Substitutions in a minibinder against a Rhodobacterales ribose ABC transporter

An arginine projects from a helix of the target, a ribose ABC transporter protein from Rhodobacterales, offering a binder both a positive charge and a long aliphatic stem. The rest of the site comprises adjoining turns of that helix and several nearby loops. The binder is a 94-residue miniprotein.

Target sequence: MLKGIDPRMPADLLDTLMRMGHGDELAVVDCNFPAHSTASRTHSGRMIELPGFSAPQAIELVTALMPLDSFAPEGALWMEVDGQGPVPEAVHREAIAAIQADPSDSCDIGSIARSAFYQRAAQAYAVLRCTETRAFGCFILRKGVIL

Starting binder sequence: MRELYNKVMELVKETVDEEGLPFKVGKKTMVDVESENNFLSIFLKVHRGKLYVEFYTKKEKKKKRIEVKSDDDLEKVREETRKKARKFIEEELQ

In silico complex, binder last:
């Protein structure tokens, strides 16, 4: 365990977040996502397991340490439900709340069509798979800066 | 900013409660009201040193955003919160 670090933080996630630079992205994905095959195509080739976390809980764990990019059009994206456009489901609204929980500076949050999500995730630095069972519970987080 | 942030959050919670909507507070930054077929979510957001209140509903595909610069903007936030809450209630009665 480390002072100031949530004891549930696995070492490989912590290492991954430290290695990411400004503008690198992390895909946070649900139980059904093709996490291993997608991760093998990412810059790091890493697929990180975070069992026992919903996607909003995983995002909360990540954003406690990783700043999101406030200079990009969106520092975070959620996966749209097919045919629904940018209307968030409960899983998405919980994630938005997790990102915006700190009243300090944050990022703009947008959405991305499911068909585009797969390519965006394959271009990420790494893939984080959690125990999210709700459909479309997948997200892209873009690392910002600490100023 | 922290003081203004807290004032806005309490104002939103009070307004939703006054309109009679049962809500849950997701973290410090969200008021969420959900029914079988609808939702109203109100988020506070700080972005590039500016404070915003954002309103998401199922029936409106585009979010509504109000910047809060000072106490002078609180009435505007109250009125928009009330409007969204009443619209939610009206839609649930149909």
């Amino acid at each position: 365990m480390l002072k100031g670090i949530d004891p549930r933080m696995p070492a490989d996630l912590l290492d991954t977040l430290m290695r990411m630079g400004h503008g690198d992205e992390l895909a946070v994905v649900d139980c059904n996502f093709p996490a291993h095959s997608t991760a093998s195509r990412t810059h790091s080739g890493r697929m990180i397991e975070l069992p026992g976390f919903s996607a909003p809980q995983a995002i909360e764990l990540v954003t406690a340490l990783m700043p999101l990019d406030s200079f990009a059009p969106e520092g975070a994206l959620w996966m749209e439900v097919d045919g629904q456009g940018p209307v968030p489901e409960a899983v998405h609204r919980e994630a938005i709340a997790a990102i915006q929980a700190d009243p300090s500076d944050s990022c703009d949050i947008g959405s991305i069509a499911r068909s585009a999500f797969y390519q965006r995730a394959a271009q990420a630095y790494a893939v984080l798979r959690c125990t999210e069972t709700r459909a479309f519970g997948c997200f892209i987080l873009r690392k910002g800066v600490i100023l | 900013m922290r003081e203004l942030y807290n004032k806005v959050m309490e104002l939103v919670k009070e307004t939703v409660d006054e309109e009679g909507l049962p809500f849950k507070v997701g973290k410090k930054t969200m008021v969420d009201v959900e029914s079988e077929n609808n939702f109203l979510s109100i988020f506070l957001k700080v972005h590039r040193g500016k404070l915003y209140v954002e309103f998401y509903t199922k029936k409106e595909k585009k979010k509504k955003r109000i910047e809060v610069k000072s106490d002078d903007d609180l009435e505007k936030v109250r009125e928009e919160t009330r409007k969204k809450a009443r619209k939610f209630i009206e839609e649930e009665l149909q």

All structures are computed, and each effect on binding is a judgement drawn from a model's assessment of the predicted interface, not a measurement.

In the starting complex, the binder lays its second and third strands across the target helix. Binder Asp32, Glu34, Phe39, Ser41 and Phe43 surround target Arg93, while binder residues Lys45 to Arg48 follow the target loop from Pro103 to Asp108. Each variant is made from, and compared with, the parent sequence, meaning the best design up to that point.

(1) Introducing Lys27Arg and Arg48Glu gives a steep decline in predicted binding. In the parent sequence, binder Lys27 lies in a loop with no persistent target contact, whereas Arg48, in another loop, hydrogen-bonds to the backbone of target Ser70 and Phe71. The variant cannot be placed reliably on the target. A glutamate side chain cannot donate hydrogen bonds to backbone carbonyls, which is a plausible cause, although the two substitutions are not separated. Neither is kept.

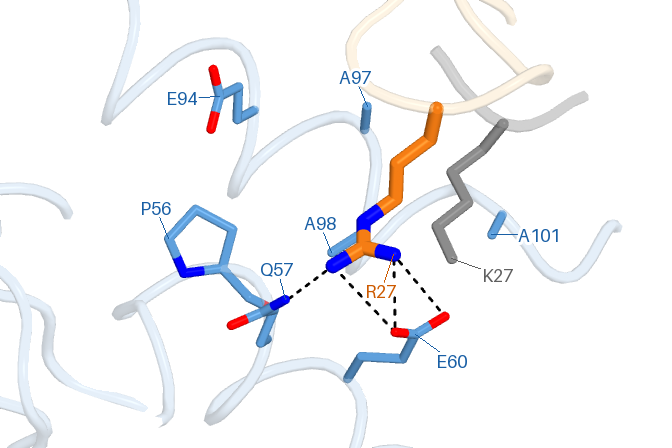
Lys27Arg near target Glu60, Ala97, Ala98 and Ala101, with the old side chain in gray, the new one in orange and target residues in blue. These views use one predicted model apiece and draw its polar contacts as dashes; only those that persist from model to model count as bonds in the text.

(2) With Asp32Glu, the modelled association of binder and target seems to improve greatly. Binder Asp32, on the second strand, already forms a salt bridge with target Arg93. Glutamate preserves the bridge and also rests against the arginine, and elsewhere binder Lys27 comes into contact with target Ala97. The extra methylene probably lets the acid lie along Arg93 while still pairing with its charge. This variant becomes the parent sequence.

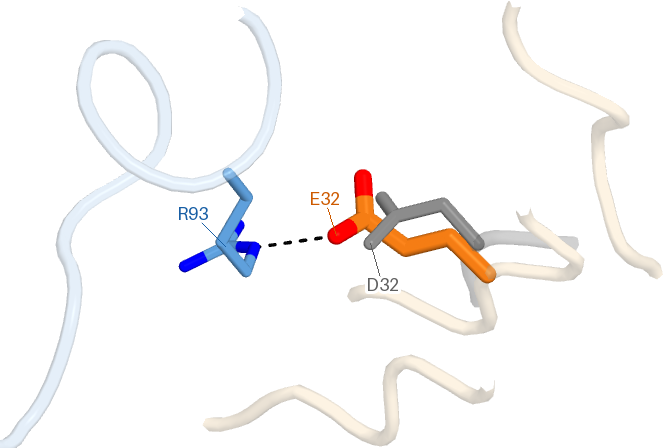
Asp32Glu beside target Arg93.

(3) The binder is changed by Glu34Asp and Phe43Leu, and severe impairment of binding is predicted to follow. In the parent sequence, second-strand Glu34 forms a salt bridge with target Arg93, and third-strand Phe43 covers Arg93, Ile96 and Ala97 on the target helix. No dependable complex emerges for the variant. A shorter acid may fall short of the arginine, and leucine may cover the helix less fully than an aromatic ring. Either could account for the loss, and both are dropped.

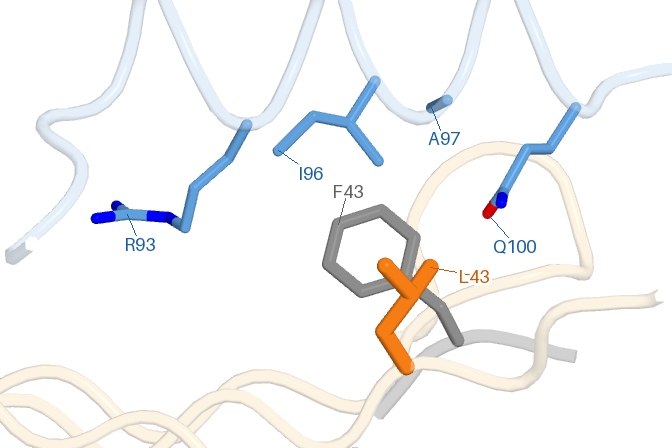
Phe43Leu with target Arg93, Ile96, Ala97 and Gln100.

(4) In this binder, Ser41Ala with Lys45Ala sharply reduces predicted binding. Both positions are on the third strand. Ser41 hydrogen-bonds to target Arg93, which Ala41 only grazes. Lys45 lies against target Gln100, hydrogen-bonds to the Cys107 backbone and forms a salt bridge with Asp108; Ala45 retains just the Gln100 contact. The surrounding interface also shifts: binder Lys27 and Met30 leave target Ala97, and binder Glu54 approaches the like charge of Asp108. New contacts from binder Lys28 to target Ala101 and from binder Lys58 to target Val87 apparently cannot make up for the lost polar interactions. The share due to each alanine is unknown, and the parent sequence stands.

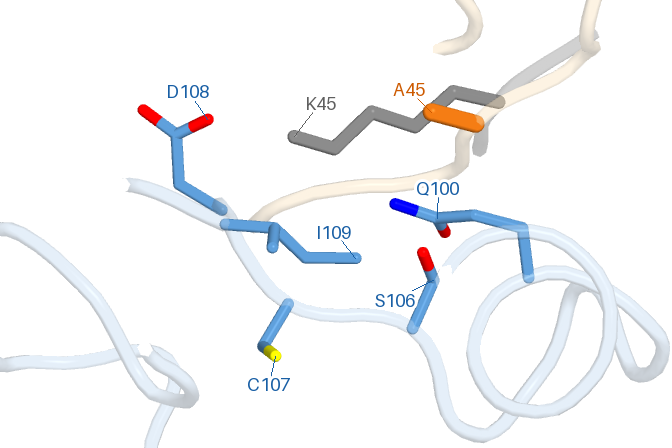
Lys45Ala with target Gln100, Cys107 and Asp108.

(5) Once Thr29Ala is in the sequence, affinity is expected to be much lower. Binder Thr29, on the second strand, sits against target Gln100 and Ala101, where the helix gives way to a loop. With alanine there, the binder has no well-defined position on the target. This lone substitution removes a hydroxyl and a methyl group, suggesting that threonine's fit at the helix end, or the preference of its branched side chain for a strand, matters here. Thr29 is retained.

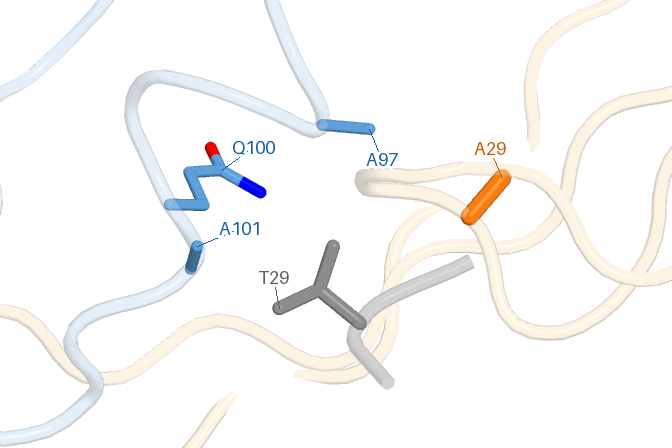
Thr29Ala, laid onto the pose of the parent sequence, with target Ala97, Gln100 and Ala101.

(6) For Tyr5Trp with Glu32Asp, predicted binding stays about where it was. Trp5, on the binder's first helix, touches target Pro103 as tyrosine does. Asp32 keeps the salt bridge to target Arg93 but no longer lies against it. Binder Lys27 gains contact with target Ala101 and binder Met30 with Arg93, while the backbone of binder Val46 loses a hydrogen bond to target Ser106. Because Glu32Asp undoes the favorable substitution of variant 2, the larger ring at position 5 may be compensating, though the contacts do not show clearly how. The pair is not carried forward.

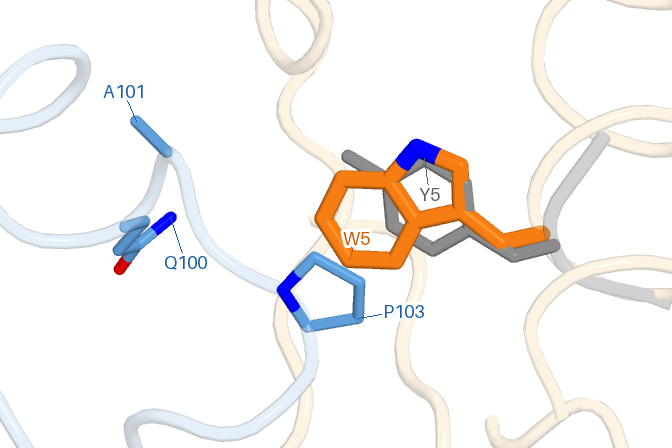
Tyr5Trp with target Gln100, Ala101 and Pro103.

(7) Introducing Phe43Asn and Val46Leu produces a large drop in computed binding. On the third strand of the parent sequence, Phe43 covers the target helix, while Val46 meets target Pro103 and hydrogen-bonds through its backbone to Ser106. The variant yields no trustworthy bound structure. Asparagine puts a small polar group in place of a broad nonpolar face, and leucine may be the wrong shape for the space beside Pro103. Their effects cannot be told apart, and both are discarded.

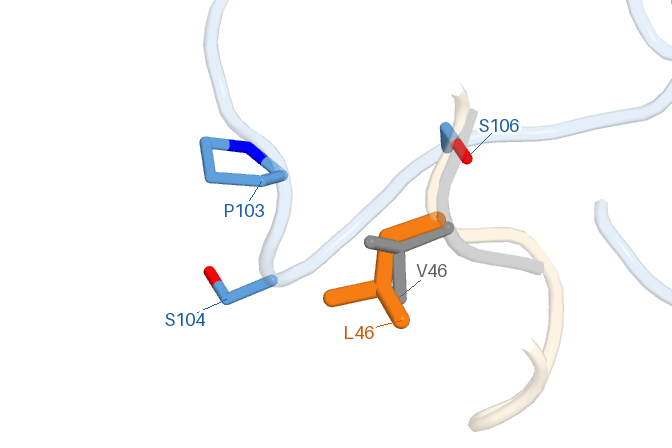
Val46Leu, overlaid on the pose of the parent sequence, with target Pro103, Ser104 and Ser106.

(8) With Ser41Thr and Leu44Thr, the predicted association seems to deteriorate badly. Binder Ser41 hydrogen-bonds to target Arg93, whereas Leu44, on the same strand, only brushes target Gln100. The variant's placement is too uncertain to assign new contacts. Threonine keeps a hydroxyl at position 41, but its methyl group may crowd the residues around the arginine. Alternatively, Leu44 may support the binder's own fold. The parent sequence is unchanged.

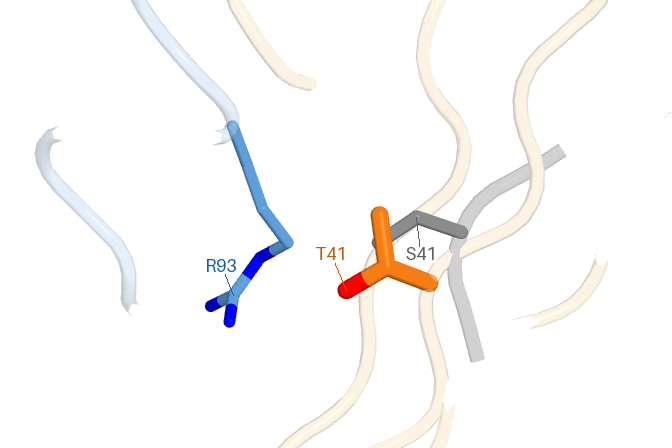
Ser41Thr beside target Arg93.

(9) The binder is altered by Lys27Arg and Phe39His, and what follows is a major impairment of predicted binding. In the current parent sequence, Lys27 forms a salt bridge with target Glu60 and touches Ala97, and third-strand Phe39 nestles against target Val87, Pro88 and Arg93. No convincing arrangement is found for the variant. Histidine, smaller and more polar than phenylalanine, probably suits the valine and proline less well. However, Lys27Arg also appears in variant 1 and may itself be harmful despite conserving charge. Neither substitution is adopted.

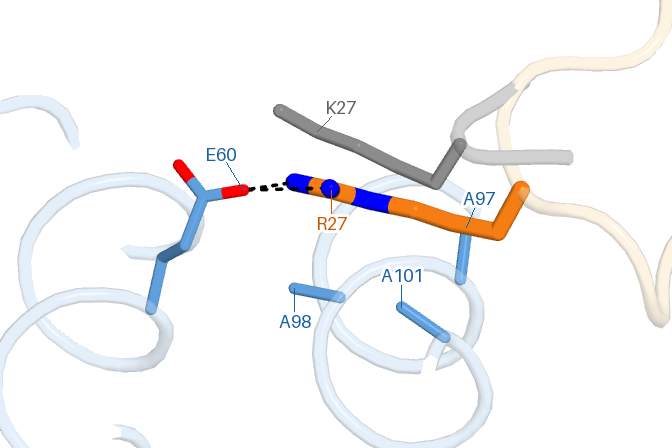
Lys27Arg with target Glu60, Ala97, Ala98 and Ala101.

(10) In this binder, Leu44Val with Lys61Asn greatly reduces modelled binding. Leu44 has only marginal contact with target Gln100 in the parent sequence, and Lys61 reaches from a binder loop to target Val87. How the variant would sit on the target is unresolved. Asparagine lacks the long aliphatic stem that lysine can lay against valine. Leu44 is also replaced by a smaller, beta-branched residue, as in variant 8, so a structural role remains possible but unproven. Both original residues stay.

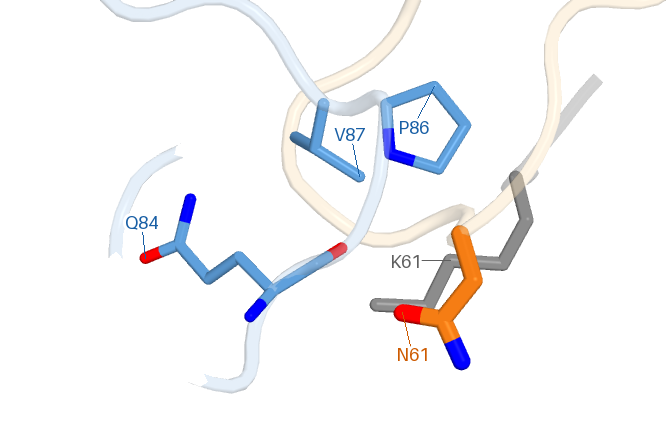
Lys61Asn with target Gln84, Pro86 and Val87.

(11) Once Val46Ala is present, predicted affinity is far lower. Binder Val46 contacts target Pro103 and makes a backbone hydrogen bond to Ser106, but the variant adopts no reliable binding geometry. Alanine has the same backbone groups, so the valine side chain presumably fills the space by the proline or holds the strand in shape for that bond. The loss in variant 7, which contains leucine here, is consistent with this reading. Val46 is retained.

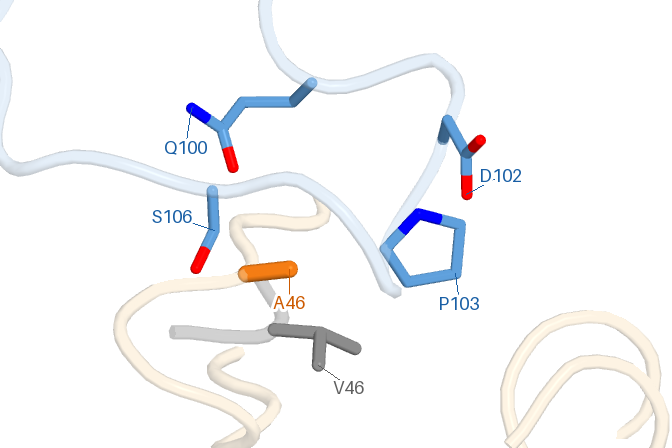
Val46Ala with target Gln100, Asp102, Pro103 and Ser106.

(12) Introducing His47Lys and Lys87Arg gives an improvement in predicted binding. His47, at the end of the binder's third strand, touches target Ser70, Cys107 and Asp108 and hydrogen-bonds to the Ser106 backbone. Lys47 concentrates on Asp108, lying against it and forming a salt bridge, although binder Glu54 also comes close to that acid. Position 87, on the binder's second helix, makes no lasting target contact as either residue. The new charge pair is therefore the likelier source of the gain, but no variant isolates it. Both substitutions enter the parent sequence.

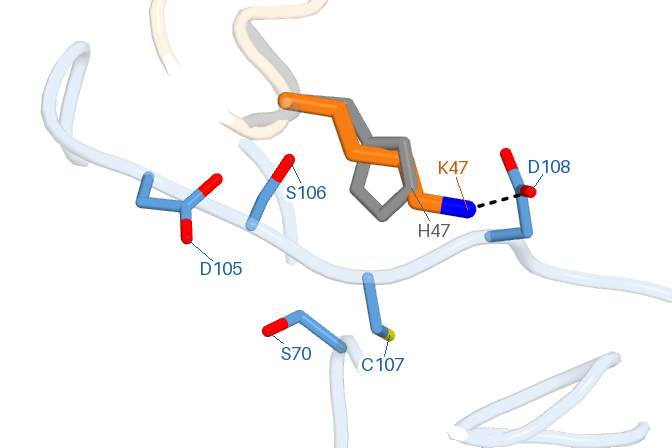
His47Lys with target Ser70, Ser106, Cys107 and Asp108.

(13) With Thr29Ala and Lys45Ala, the computed association seems to weaken severely. In the parent sequence, Thr29 meets target Ala97, Gln100 and Ala101, and Lys45 engages target Gln100, the Cys107 backbone and Asp108. The variant gives no credible complex. Thr29Ala alone causes a large predicted loss in variant 5, so this result says little about the separate cost of removing Lys45. Neither alanine is kept.

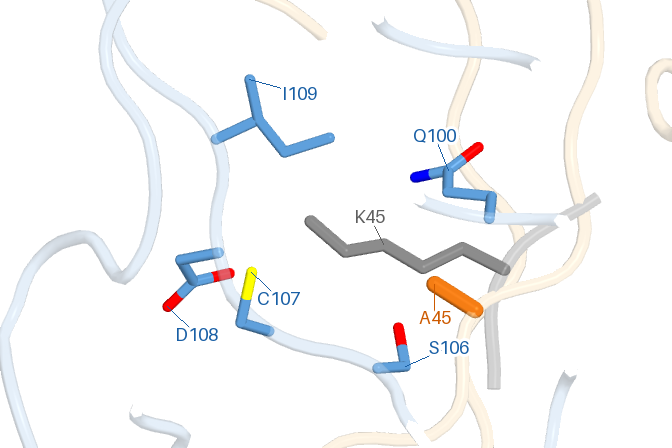
Lys45Ala with target Gln100 and Ser106 through Ile109.

(14) The binder is changed by Lys61His, and the predicted consequence is strongly impaired binding. Histidine touches target Pro86 and Val87 just as lysine does, so the contacts at this loop position do not explain the result. Nearby, however, binder Lys63 loses its hydrogen bond to the backbone of target Ile109. The shorter, more rigid and mostly neutral side chain may reposition the binder loop. Lys61 is retained.

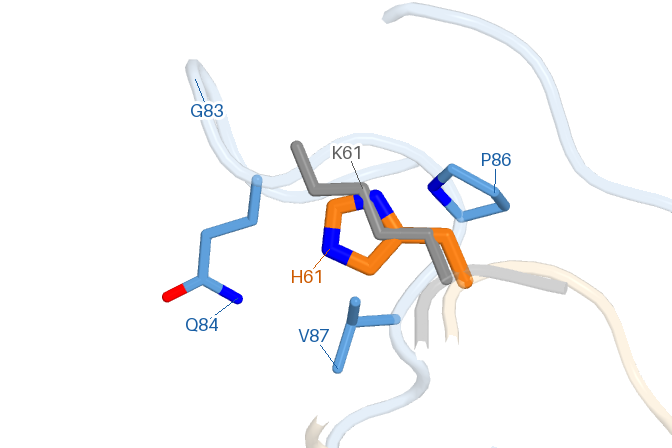
Lys61His with target Gly83, Gln84, Pro86 and Val87.

(15) In this binder, Lys45Gln with Lys47Gln reduces expected binding by a wide margin. Both third-strand lysines form salt bridges with target Asp108 in the parent sequence, and the variant cannot be positioned with any certainty. Glutamine can still hydrogen-bond but has no charge, which suggests that this patch needs a positive partner, particularly with binder Glu54 nearby. The contribution of each lysine is unresolved, and the parent sequence stands.

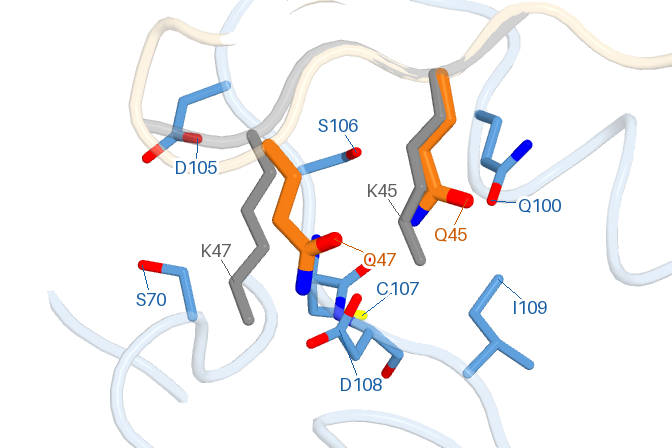
Lys45Gln and Lys47Gln, laid onto the pose of the parent sequence, with target Gln100, Ser106, Cys107 and Asp108.

The best design overall is variant 12, which carries Asp32Glu, His47Lys and Lys87Arg. It is predicted to bind far better than the starting design, and its interface is modelled with confidence.

Final binder sequence: MRELYNKVMELVKETVDEEGLPFKVGKKTMVEVESENNFLSIFLKVKRGKLYVEFYTKKEKKKKRIEVKSDDDLEKVREETRKKARRFIEEELQ

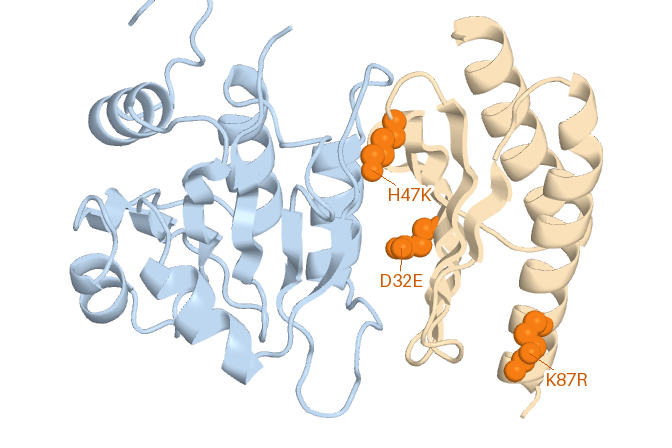
The whole final complex, with the target in pale blue, the binder in pale orange and the side chains that differ from the start as orange spheres.

The predictions favor a binder that complements two opposite charges on the target. Around target Arg93, they favor glutamates at binder positions 32 and 34, a small hydrogen-bonding serine at 41, and phenylalanines at 39 and 43 that extend onto the neighboring nonpolar surface. Of these preferences, only glutamate at 32 is established by a single substitution. Around target Asp108, they favor long, positive side chains, namely lysines at binder positions 45 and 47, accompanied by Arg65, which is never varied.

Beyond the charge pairs, single substitutions support binder Thr29 at the end of the target helix, Val46 against target Pro103, and a flexible Lys61 beside target Pro86 and Val87. The predictions argue most directly against alanine at 29 or 46 and histidine at 61. On the weaker evidence of paired substitutions, they also disfavor neutralizing the lysines that face Asp108, shortening Glu34, making position 48 acidic, exchanging either phenylalanine for a smaller or more polar residue, and assuming that modest changes at Lys27, Ser41 or Leu44 are harmless.